# Fitting an antibody to two helices and a loop lysine

A lysine stands out at this site on a stress responsive protein from Bacillota: it sits in a loop, while the rest of the patch is mostly helical. Its side chain offers a partner both a greasy stalk and a charged tip.

Target sequence: MIRHVVCFRFKESEKSALGAAKELLLSMDGKVPSAKKIAVHLDELKSARSFDLMLEVWLEDFAALEEYQRDAYHAGTVKPFMHEKGETSVSMDFTE

The binder is an antibody Fv with a heavy chain (HC) and a light chain (LC).

Starting design: VH: DVQLKQSGSSLVQPSQSLSVTCTVSGFSLTSYGVHWVRQSPGKGLEWLGVIWGDGSTDYNAAFISRLSITKDNSKSQVFFKMNSLQARDTAIYYCARDHVGGGRDNAMGYWGQGTSVTVSS VL: DIQVTQTPSSLSASLGGKVTITCKTSQDIGYRMAWYQHKPGKGPRLLIHYSVVRLPGIPSRFSGSGSGRDYSFSISNLEPEDIATYYCLQFRGLLTFGGGTKLEIK

Co-folded model of the target and the binder:
Amino acid sequence: MIRHVVCFRFKESEKSALGAAKELLLSMDGKVPSAKKIAVHLDELKSARSFDLMLEVWLEDFAALEEYQRDAYHAGTVKPFMHEKGETSVSMDFTE
Amino acid sequence: DVQLKQSGSSLVQPSQSLSVTCTVSGFSLTSYGVHWVRQSPGKGLEWLGVIWGDGSTDYNAAFISRLSITKDNSKSQVFFKMNSLQARDTAIYYCARDHVGGGRDNAMGYWGQGTSVTVSS
Amino acid sequence: DIQVTQTPSSLSASLGGKVTITCKTSQDIGYRMAWYQHKPGKGPRLLIHYSVVRLPGIPSRFSGSGSGRDYSFSISNLEPEDIATYYCLQFRGLLTFGGGTKLEIK
Repeated sequence: MIRHVVCFRFKESEKSALGAAKELLLSMDGKVPSAKKIAVHLDELKSARSFDLMLEVWLEDFAALEEYQRDAYHAGTVKPFMHEKGETSVSMDFTE
Repeated sequence: DVQLKQSGSSLVQPSQSLSVTCTVSGFSLTSYGVHWVRQSPGKGLEWLGVIWGDGSTDYNAAFISRLSITKDNSKSQVFFKMNSLQARDTAIYYCARDHVGGGRDNAMGYWGQGTSVTVSS
Repeated sequence: DIQVTQTPSSLSASLGGKVTITCKTSQDIGYRMAWYQHKPGKGPRLLIHYSVVRLPGIPSRFSGSGSGRDYSFSISNLEPEDIATYYCLQFRGLLTFGGGTKLEIK
């Protein structure tokens, strides 16, 4: 099982969309077959180095991660929205 | 390409039944729900019901007593039947596919061309 | 069943202007609001998914916002092609359209 983790920082003008972004990311659960579990959390501390939103996706293996990356809903609807609103993002991928 | 093609327009007498076939291509009926929606003069769009990928159905409560949605997955066809039509049922009837697969909590992303139905004596 | 109230029922606006349409739901739908454009002789066109997400090919002058039970849809820089009837759709569980808003350009 691998964990795909992404932290997003939204453009300052787009931070009002964080609630919608959380629900959109959660909507992939049960709709993107390769994603076995999805968790999304909004940052509460709001420190100078804080990001705004953390996405976690559980996948069977790295081949499943490639399927997730290319999924029509993720690639065509979810990812473009996150890129439009996002200022920067960072990620980690690891086996657990 | 995703396509939904509907059977043609109908003139129906009061109390008769309406049957419309929606033939789909570019996706599997086992992966996506197909909804039925009508547009009537003065009332706008009304959601009527859905048949999901797994074959289960949900109906608008106002229509459940006279509405039946079925499908044949191997023929890529969805069948809409509504009984006991009255003048107020004059409308354009559409079939529409889920925007994304995976079942419930889904908007409609792809639409058929519509079937014009006129109910007259 | 979740009821949807869409206002206004009609709008008249100038080219280049901005209009806003609102939909209120009888209960919290968790952003599960979509917005459609419907023109005579054509099927409805999905514009906005999950309250805020523009579909591919939809111009940025179309936007959606809102949460909970209160949702809004706006068109800025109005063009002649925007003459249509607009509908909201709540899709939490069963589906419910709003009553529609007919947009005219004067």

Numbering is sequential along each chain, and residues without HC or LC are the target's. At the start, HC CDR-H3 meets the loop residue Lys31 and nearby Tyr73. The LC covers the helix running from Gly19 to Ser27 and reaches across to Phe81 and Glu84.

A script chooses the edits, and each variant is built on the running best and compared with it. Every structure here, like every gain, loss or tie, is a computational estimate rather than a measurement.

## The light chain along the Glu23 helix

With LC G30H/H49D, predicted binding is about unchanged, so the starting design remains the running best. The framework residue LC His49 donates or accepts a hydrogen bond with Tyr73, which the shorter aspartate does not maintain. LC His30 only grazes Glu23, as the glycine did. LC Arg32 gains a salt bridge to Glu23 while LC Tyr50 loses touch with it, so gains and losses may cancel.

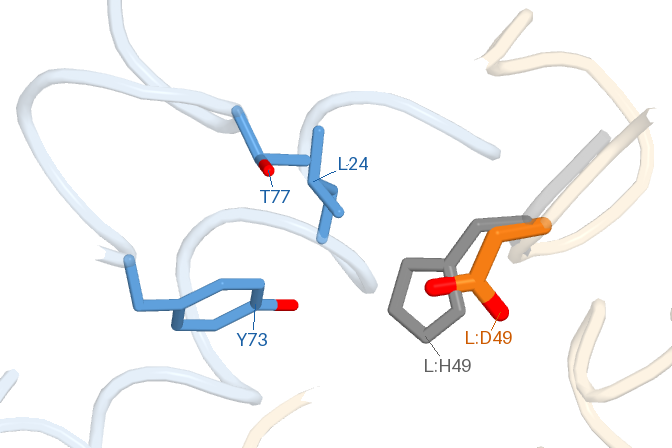
LC H49D near Leu24, Tyr73 and Thr77, with the old side chain gray, the new one orange and target residues blue. The close-ups each come from a single predicted structure, whose polar contacts are dashed; only those that persist from model to model count as bonds in the text.

LC G30H/Y50F is predicted to bind more tightly and becomes the running best. In CDR-L2, LC Phe50 lies against Glu23, Leu24 and Ser27 just as the tyrosine did, so those contacts need no hydroxyl. The LC Arg32 salt bridge appears again, this time with LC His49 retained, and plausibly contributes.

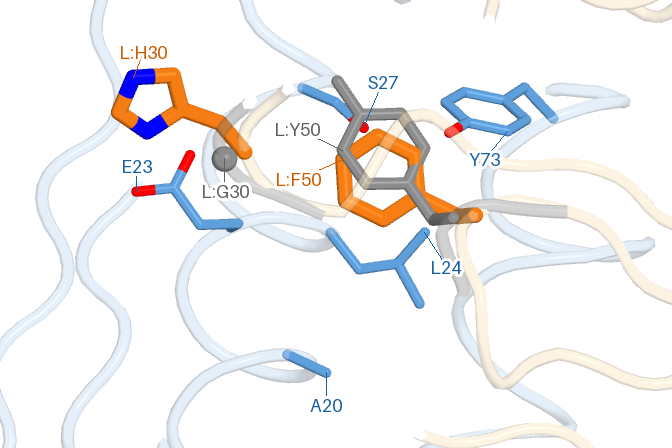
LC Y50F and G30H beside Ala20, Glu23, Leu24, Ser27 and Tyr73.

The modelled interface improves with LC Y31H/F50W/F91W, and all three edits are carried forward. LC His31 keeps the tyrosine's place over Gly19, Ala20 and Glu23 and adds a hydrogen bond to the Ala20 backbone. LC Trp50 covers the same residues as phenylalanine but also bonds to Tyr73, something its indole NH allows. LC Trp91, like its predecessor, has no lasting target contact. The new bonds are a likely explanation, although HC Gly103 gives up its backbone bond to Lys31.

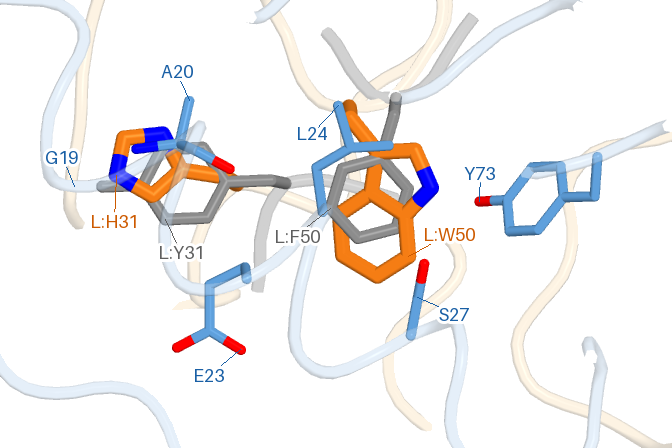
LC F50W and Y31H with Gly19, Ala20, Glu23, Leu24, Ser27 and Tyr73.

## CDR-H3 and the neighboring light chain loops

HC G101Q/G103W with LC S51G is predicted to bind much more weakly. The bigger HC side chains merely brush Lys31, no more than the glycines did. LC position 51 loses its faint contact with Ala20, and LC His31 loses its bond to that residue's backbone. Adding bulk has bought nothing here, and the light chain's hold appears looser.

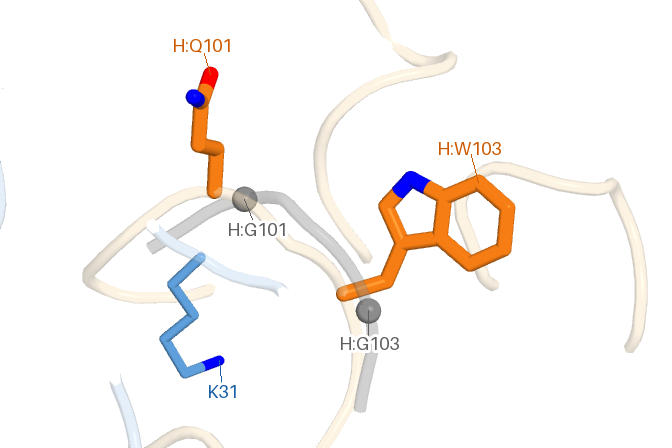
HC G101Q and G103W next to Lys31.

Combining HC G101N with LC W50Y/S51R makes the modelled interface deteriorate sharply. The variant has no reliable placement on the target, so its contacts cannot be read. A long arginine may not fit where LC Ser51 skims Ala20, but either of the other edits could be responsible.

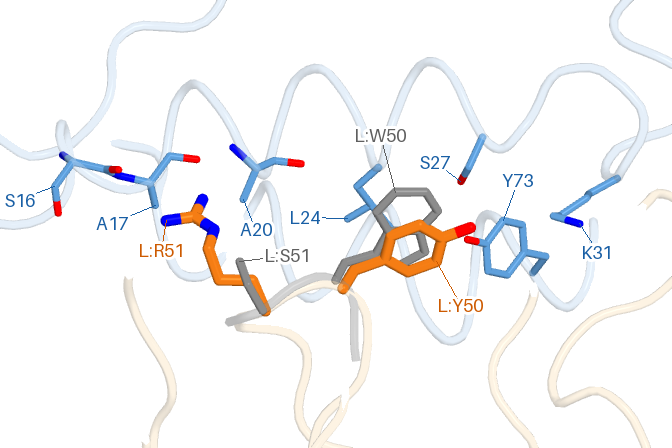
LC W50Y and S51R, laid onto the earlier design's pose, near Ala20, Leu24, Ser27, Lys31 and Tyr73.

For HC H99L/N106S with LC H30G, the prediction is weaker binding. Before and after, HC position 99 stays off the target, HC position 106 skims Lys31, and LC position 30 skims Glu23. HC Gly101 even gains a backbone bond to Lys31. The contacts do not explain the decline.

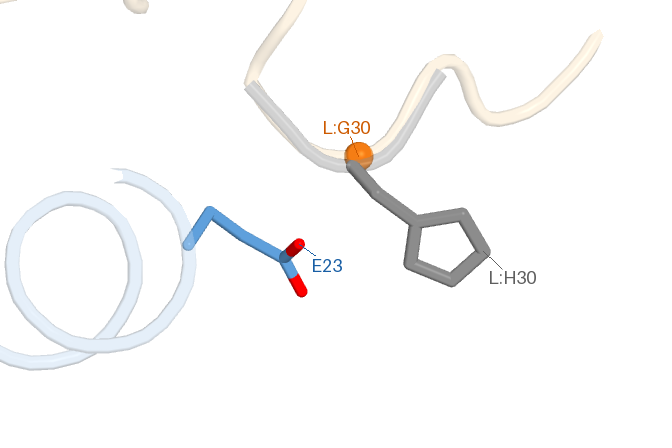
LC H30G beside Glu23.

HC G103D/R104Y/N106Q is predicted to bind far more weakly, and no dependable docking emerges. In the running best, HC Arg104 bonds to Lys31 through backbone, while the other two positions touch it lightly. An aspartate near a lysine looks attractive on paper, but a backbone bond depends on loop shape, which these edits may disturb.

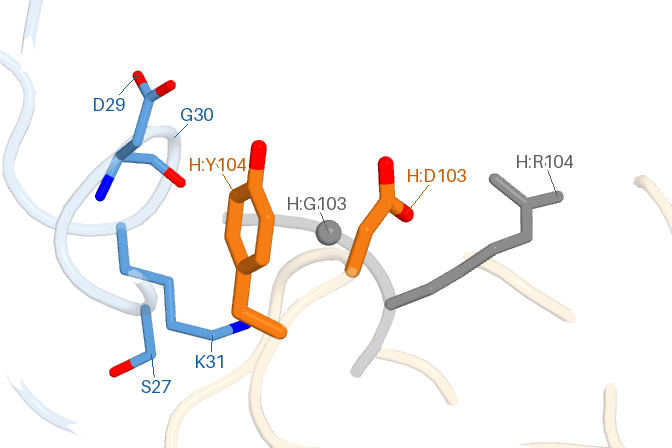
HC R104Y and G103D, laid onto the earlier design's pose, near Ser27, Asp29, Gly30 and Lys31.

A large deterioration of the modelled interface follows HC N106Y with LC V53I. The isoleucine keeps the valine's contact with Phe81 and also reaches Leu24, a reasonable hydrophobic match. However, HC Tyr106 drops the asparagine's light touch on Lys31, and both HC Val100 and HC Arg104 lose their hold on that lysine. Its release probably outweighs the extra packing.

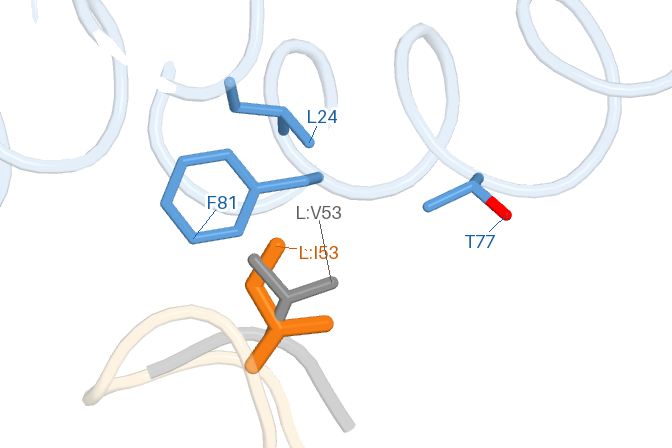
LC V53I among Leu24, Thr77 and Phe81.

## CDR-H3 between Lys31 and Tyr73

HC H99Y/V100P/G101V is predicted to bind more tightly and takes over as the running best. Previously, HC Val100 rested against both Lys31 and Tyr73, while HC Gly101 hardly reached the lysine. Now HC Pro100 sits on Tyr73 and HC Val101 spans both residues. Compact nonpolar groups suit an aromatic ring and a lysine's stalk, and proline may also stiffen the loop. HC Tyr99 stays off the target, as the histidine did.

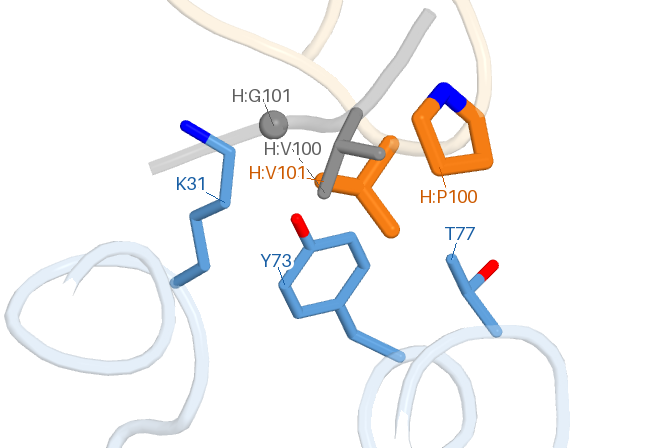
HC V100P and G101V with Lys31, Tyr73 and Thr77.

With HC Y99R/P100V/V101G, the modelled interface deteriorates greatly. HC Val100 again covers Lys31 and Tyr73, but HC Gly101 leaves only a trace of the packing that valine supplied. This supports the value of the proline and valine pair, though the new HC Arg99, which grazes Thr77, may share the blame.

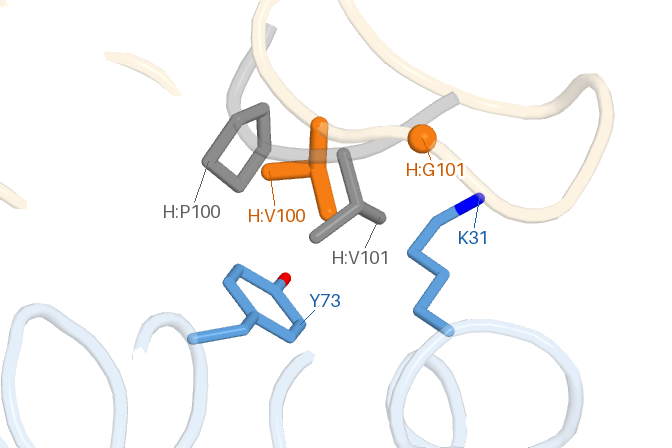
HC P100V and V101G near Lys31 and Tyr73, with the old binder laid onto the new pose.

## The light chain edge near Glu84

LC R54H/L95Y improves the modelled interface, and both edits join the running best. LC Arg54 had a salt bridge to Glu84, whereas the histidine keeps no regular target contact. LC position 95, in CDR-L3, has none with either side chain. These contacts do not account for the gain, but they show that this design can do without the Glu84 bridge.

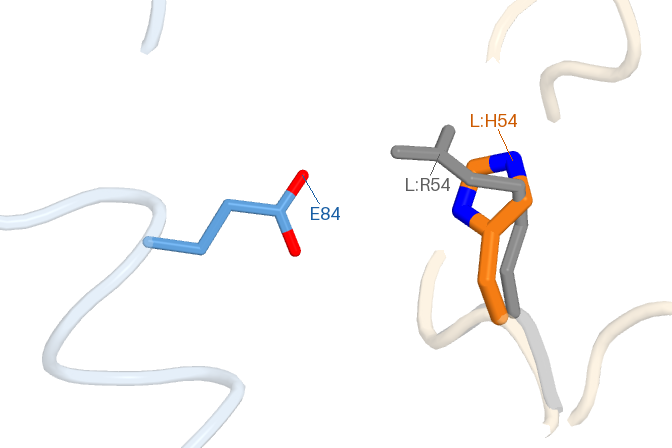
LC R54H beside Glu84.

## Across both chains, from Lys31 to Phe81

Predicted binding is far weaker for HC P100L/R104F, which cannot be placed on the target with confidence. In the running best, HC Pro100 nestles against Tyr73 and Thr77, and HC Arg104 only brushes Lys31. Leucine lacks proline's backbone restraint, while phenylalanine replaces a charge with a greasy ring. Either might unsettle the loop.

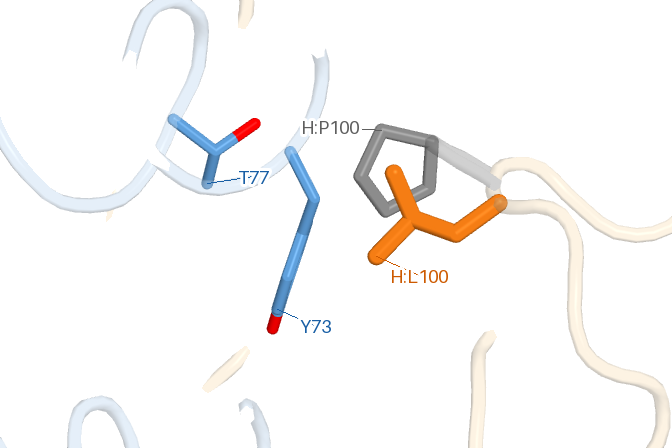
HC P100L near Tyr73 and Thr77.

HC V101G with LC W50Y causes a steep deterioration of the modelled interface. The tyrosine still covers Glu23, Leu24 and Ser27, but the glycine gives up the valine's contacts with Lys31 and Tyr73. HC Pro100 also leaves Thr77, and HC Asn106 loses the hydrogen bond it now makes to Lys31 in the running best. The valine may therefore help seat its neighbors.

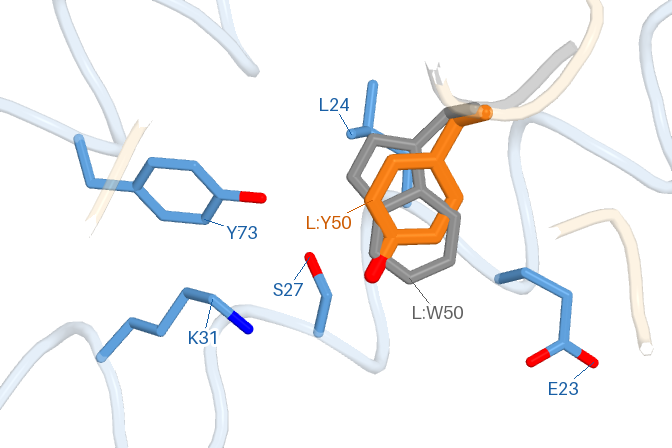
LC W50Y with Glu23, Leu24, Ser27, Lys31 and Tyr73.

LC H30G/W50Y is predicted to bind more weakly. LC His30, which by now rests against Glu23, becomes a glycine that hardly reaches it. LC Tyr50 again keeps the tryptophan's partners, and a new salt bridge from HC Asp105 to Lys31 does not make up the difference. The decline is smaller than when the same tyrosine accompanied HC V101G, suggesting that HC Val101 matters more than LC His30.

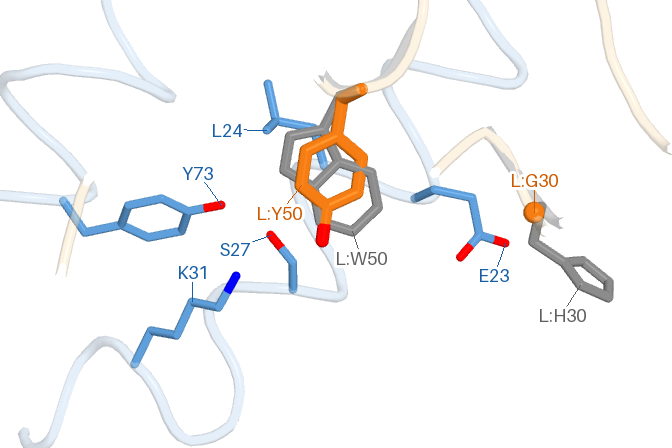
LC W50Y and H30G near Glu23, Leu24, Ser27, Lys31 and Tyr73.

The modelled interface deteriorates severely with HC N106Q and LC R32Q/S51A. The longer HC Gln106 leans on Lys31 instead of hydrogen bonding to it. Neutral LC Gln32 loses the arginine's salt bridge to Glu23, and LC Ala51 no longer skims Ala20. HC Val101 also slips off Lys31, although HC Arg104 regains a backbone bond there. Losing polar anchors on both chains probably explains much of the fall.

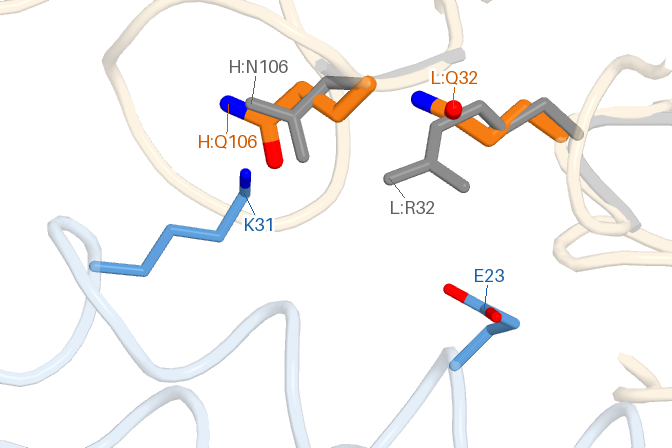
HC N106Q and LC R32Q with Lys31 and Glu23.

HC V101T with LC S51V is predicted to bind more weakly. Threonine has roughly valine's shape and keeps Tyr73, but loses Lys31, perhaps because a hydroxyl suits the lysine's stalk less well than a methyl does. LC Val51 lacks the serine's slight contact with Ala20, and LC His30 comes away from Glu23, so the cost may be shared.

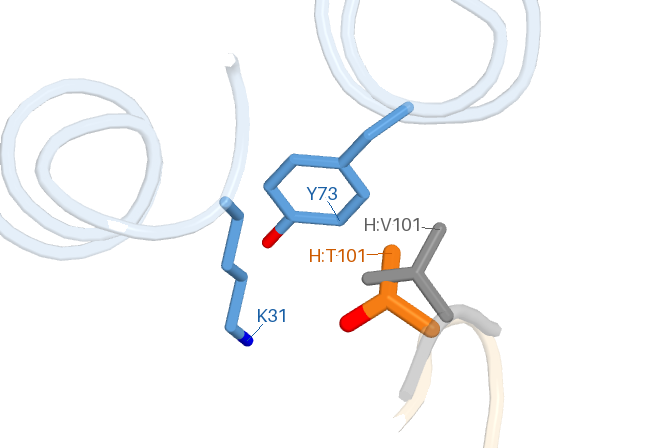
HC V101T between Lys31 and Tyr73.

HC P100A/D105V with LC V53Y is predicted to bind much more weakly, with no trustworthy bound arrangement. The edits replace the proline on Tyr73 and Thr77, the aspartate that has a backbone bond to Lys31, and the valine against Phe81. A looser CDR-H3 or crowding by the tyrosine could each be at fault.

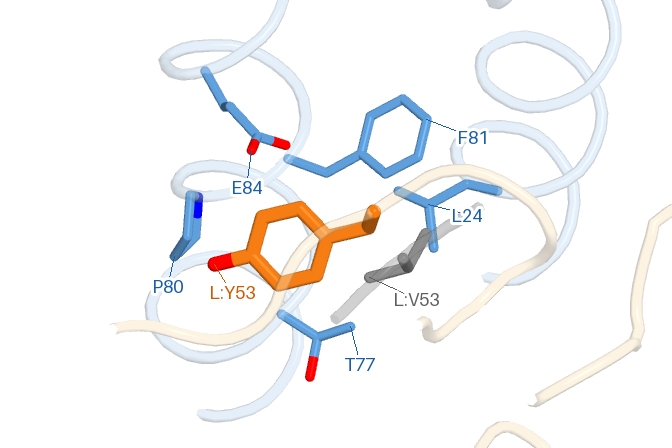
LC V53Y near Leu24, Thr77, Pro80, Phe81 and Glu84.

## The whole interface

The best design overall carries HC H99Y/V100P/G101V and LC G30H/Y31H/Y50W/R54H/F91W/L95Y. It is predicted to bind much more tightly than the starting design, and its modelled interface is a confident one.

Final design: VH: DVQLKQSGSSLVQPSQSLSVTCTVSGFSLTSYGVHWVRQSPGKGLEWLGVIWGDGSTDYNAAFISRLSITKDNSKSQVFFKMNSLQARDTAIYYCARDYPVGGRDNAMGYWGQGTSVTVSS VL: DIQVTQTPSSLSASLGGKVTITCKTSQDIHHRMAWYQHKPGKGPRLLIHWSVVHLPGIPSRFSGSGSGRDYSFSISNLEPEDIATYYCLQWRGLYTFGGGTKLEIK

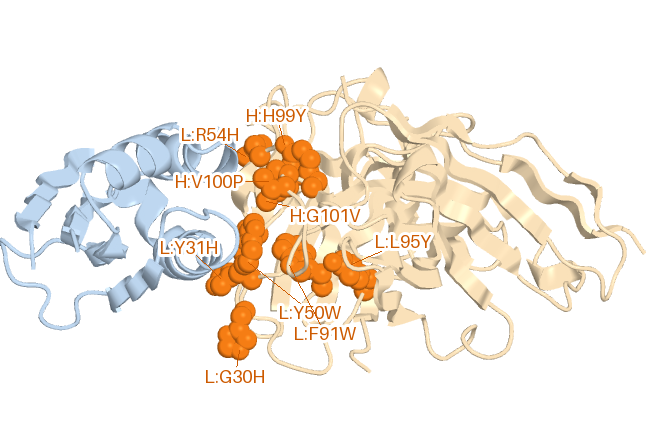
The final complex, with the target pale blue, the binder pale orange and side chains that differ from the start as orange spheres.

Because every variant combines edits, the preferences of single positions are inferences. Around Lys31 and Tyr73, the predictions favor compact nonpolar residues backed by hydrogen bonds. HC Pro100 meets Tyr73 and Thr77, HC Val101 spans Tyr73 and Lys31, and HC Asn106 and Asp105 bond to the lysine, the latter through backbone.

Along the Glu23 helix, they favor rings and a positive charge: LC His30 against Glu23, LC His31 bonded to the Ala20 backbone, LC Arg32 paired with Glu23, and LC Trp50 across Glu23, Leu24 and Ser27. The small hydrophobic LC Val52 and Val53 cover Phe81, with the former also on Ala20. A salt bridge to Glu84 appears optional.

The predictions argue against aromatic replacements at HC positions 103 and 104, against returning to glycine at HC position 101 or tyrosine at LC position 50, and against replacing HC Pro100, HC Asn106 or LC Ser51. Every variant containing one of those edits fares worse in the models, even when it gains a contact elsewhere.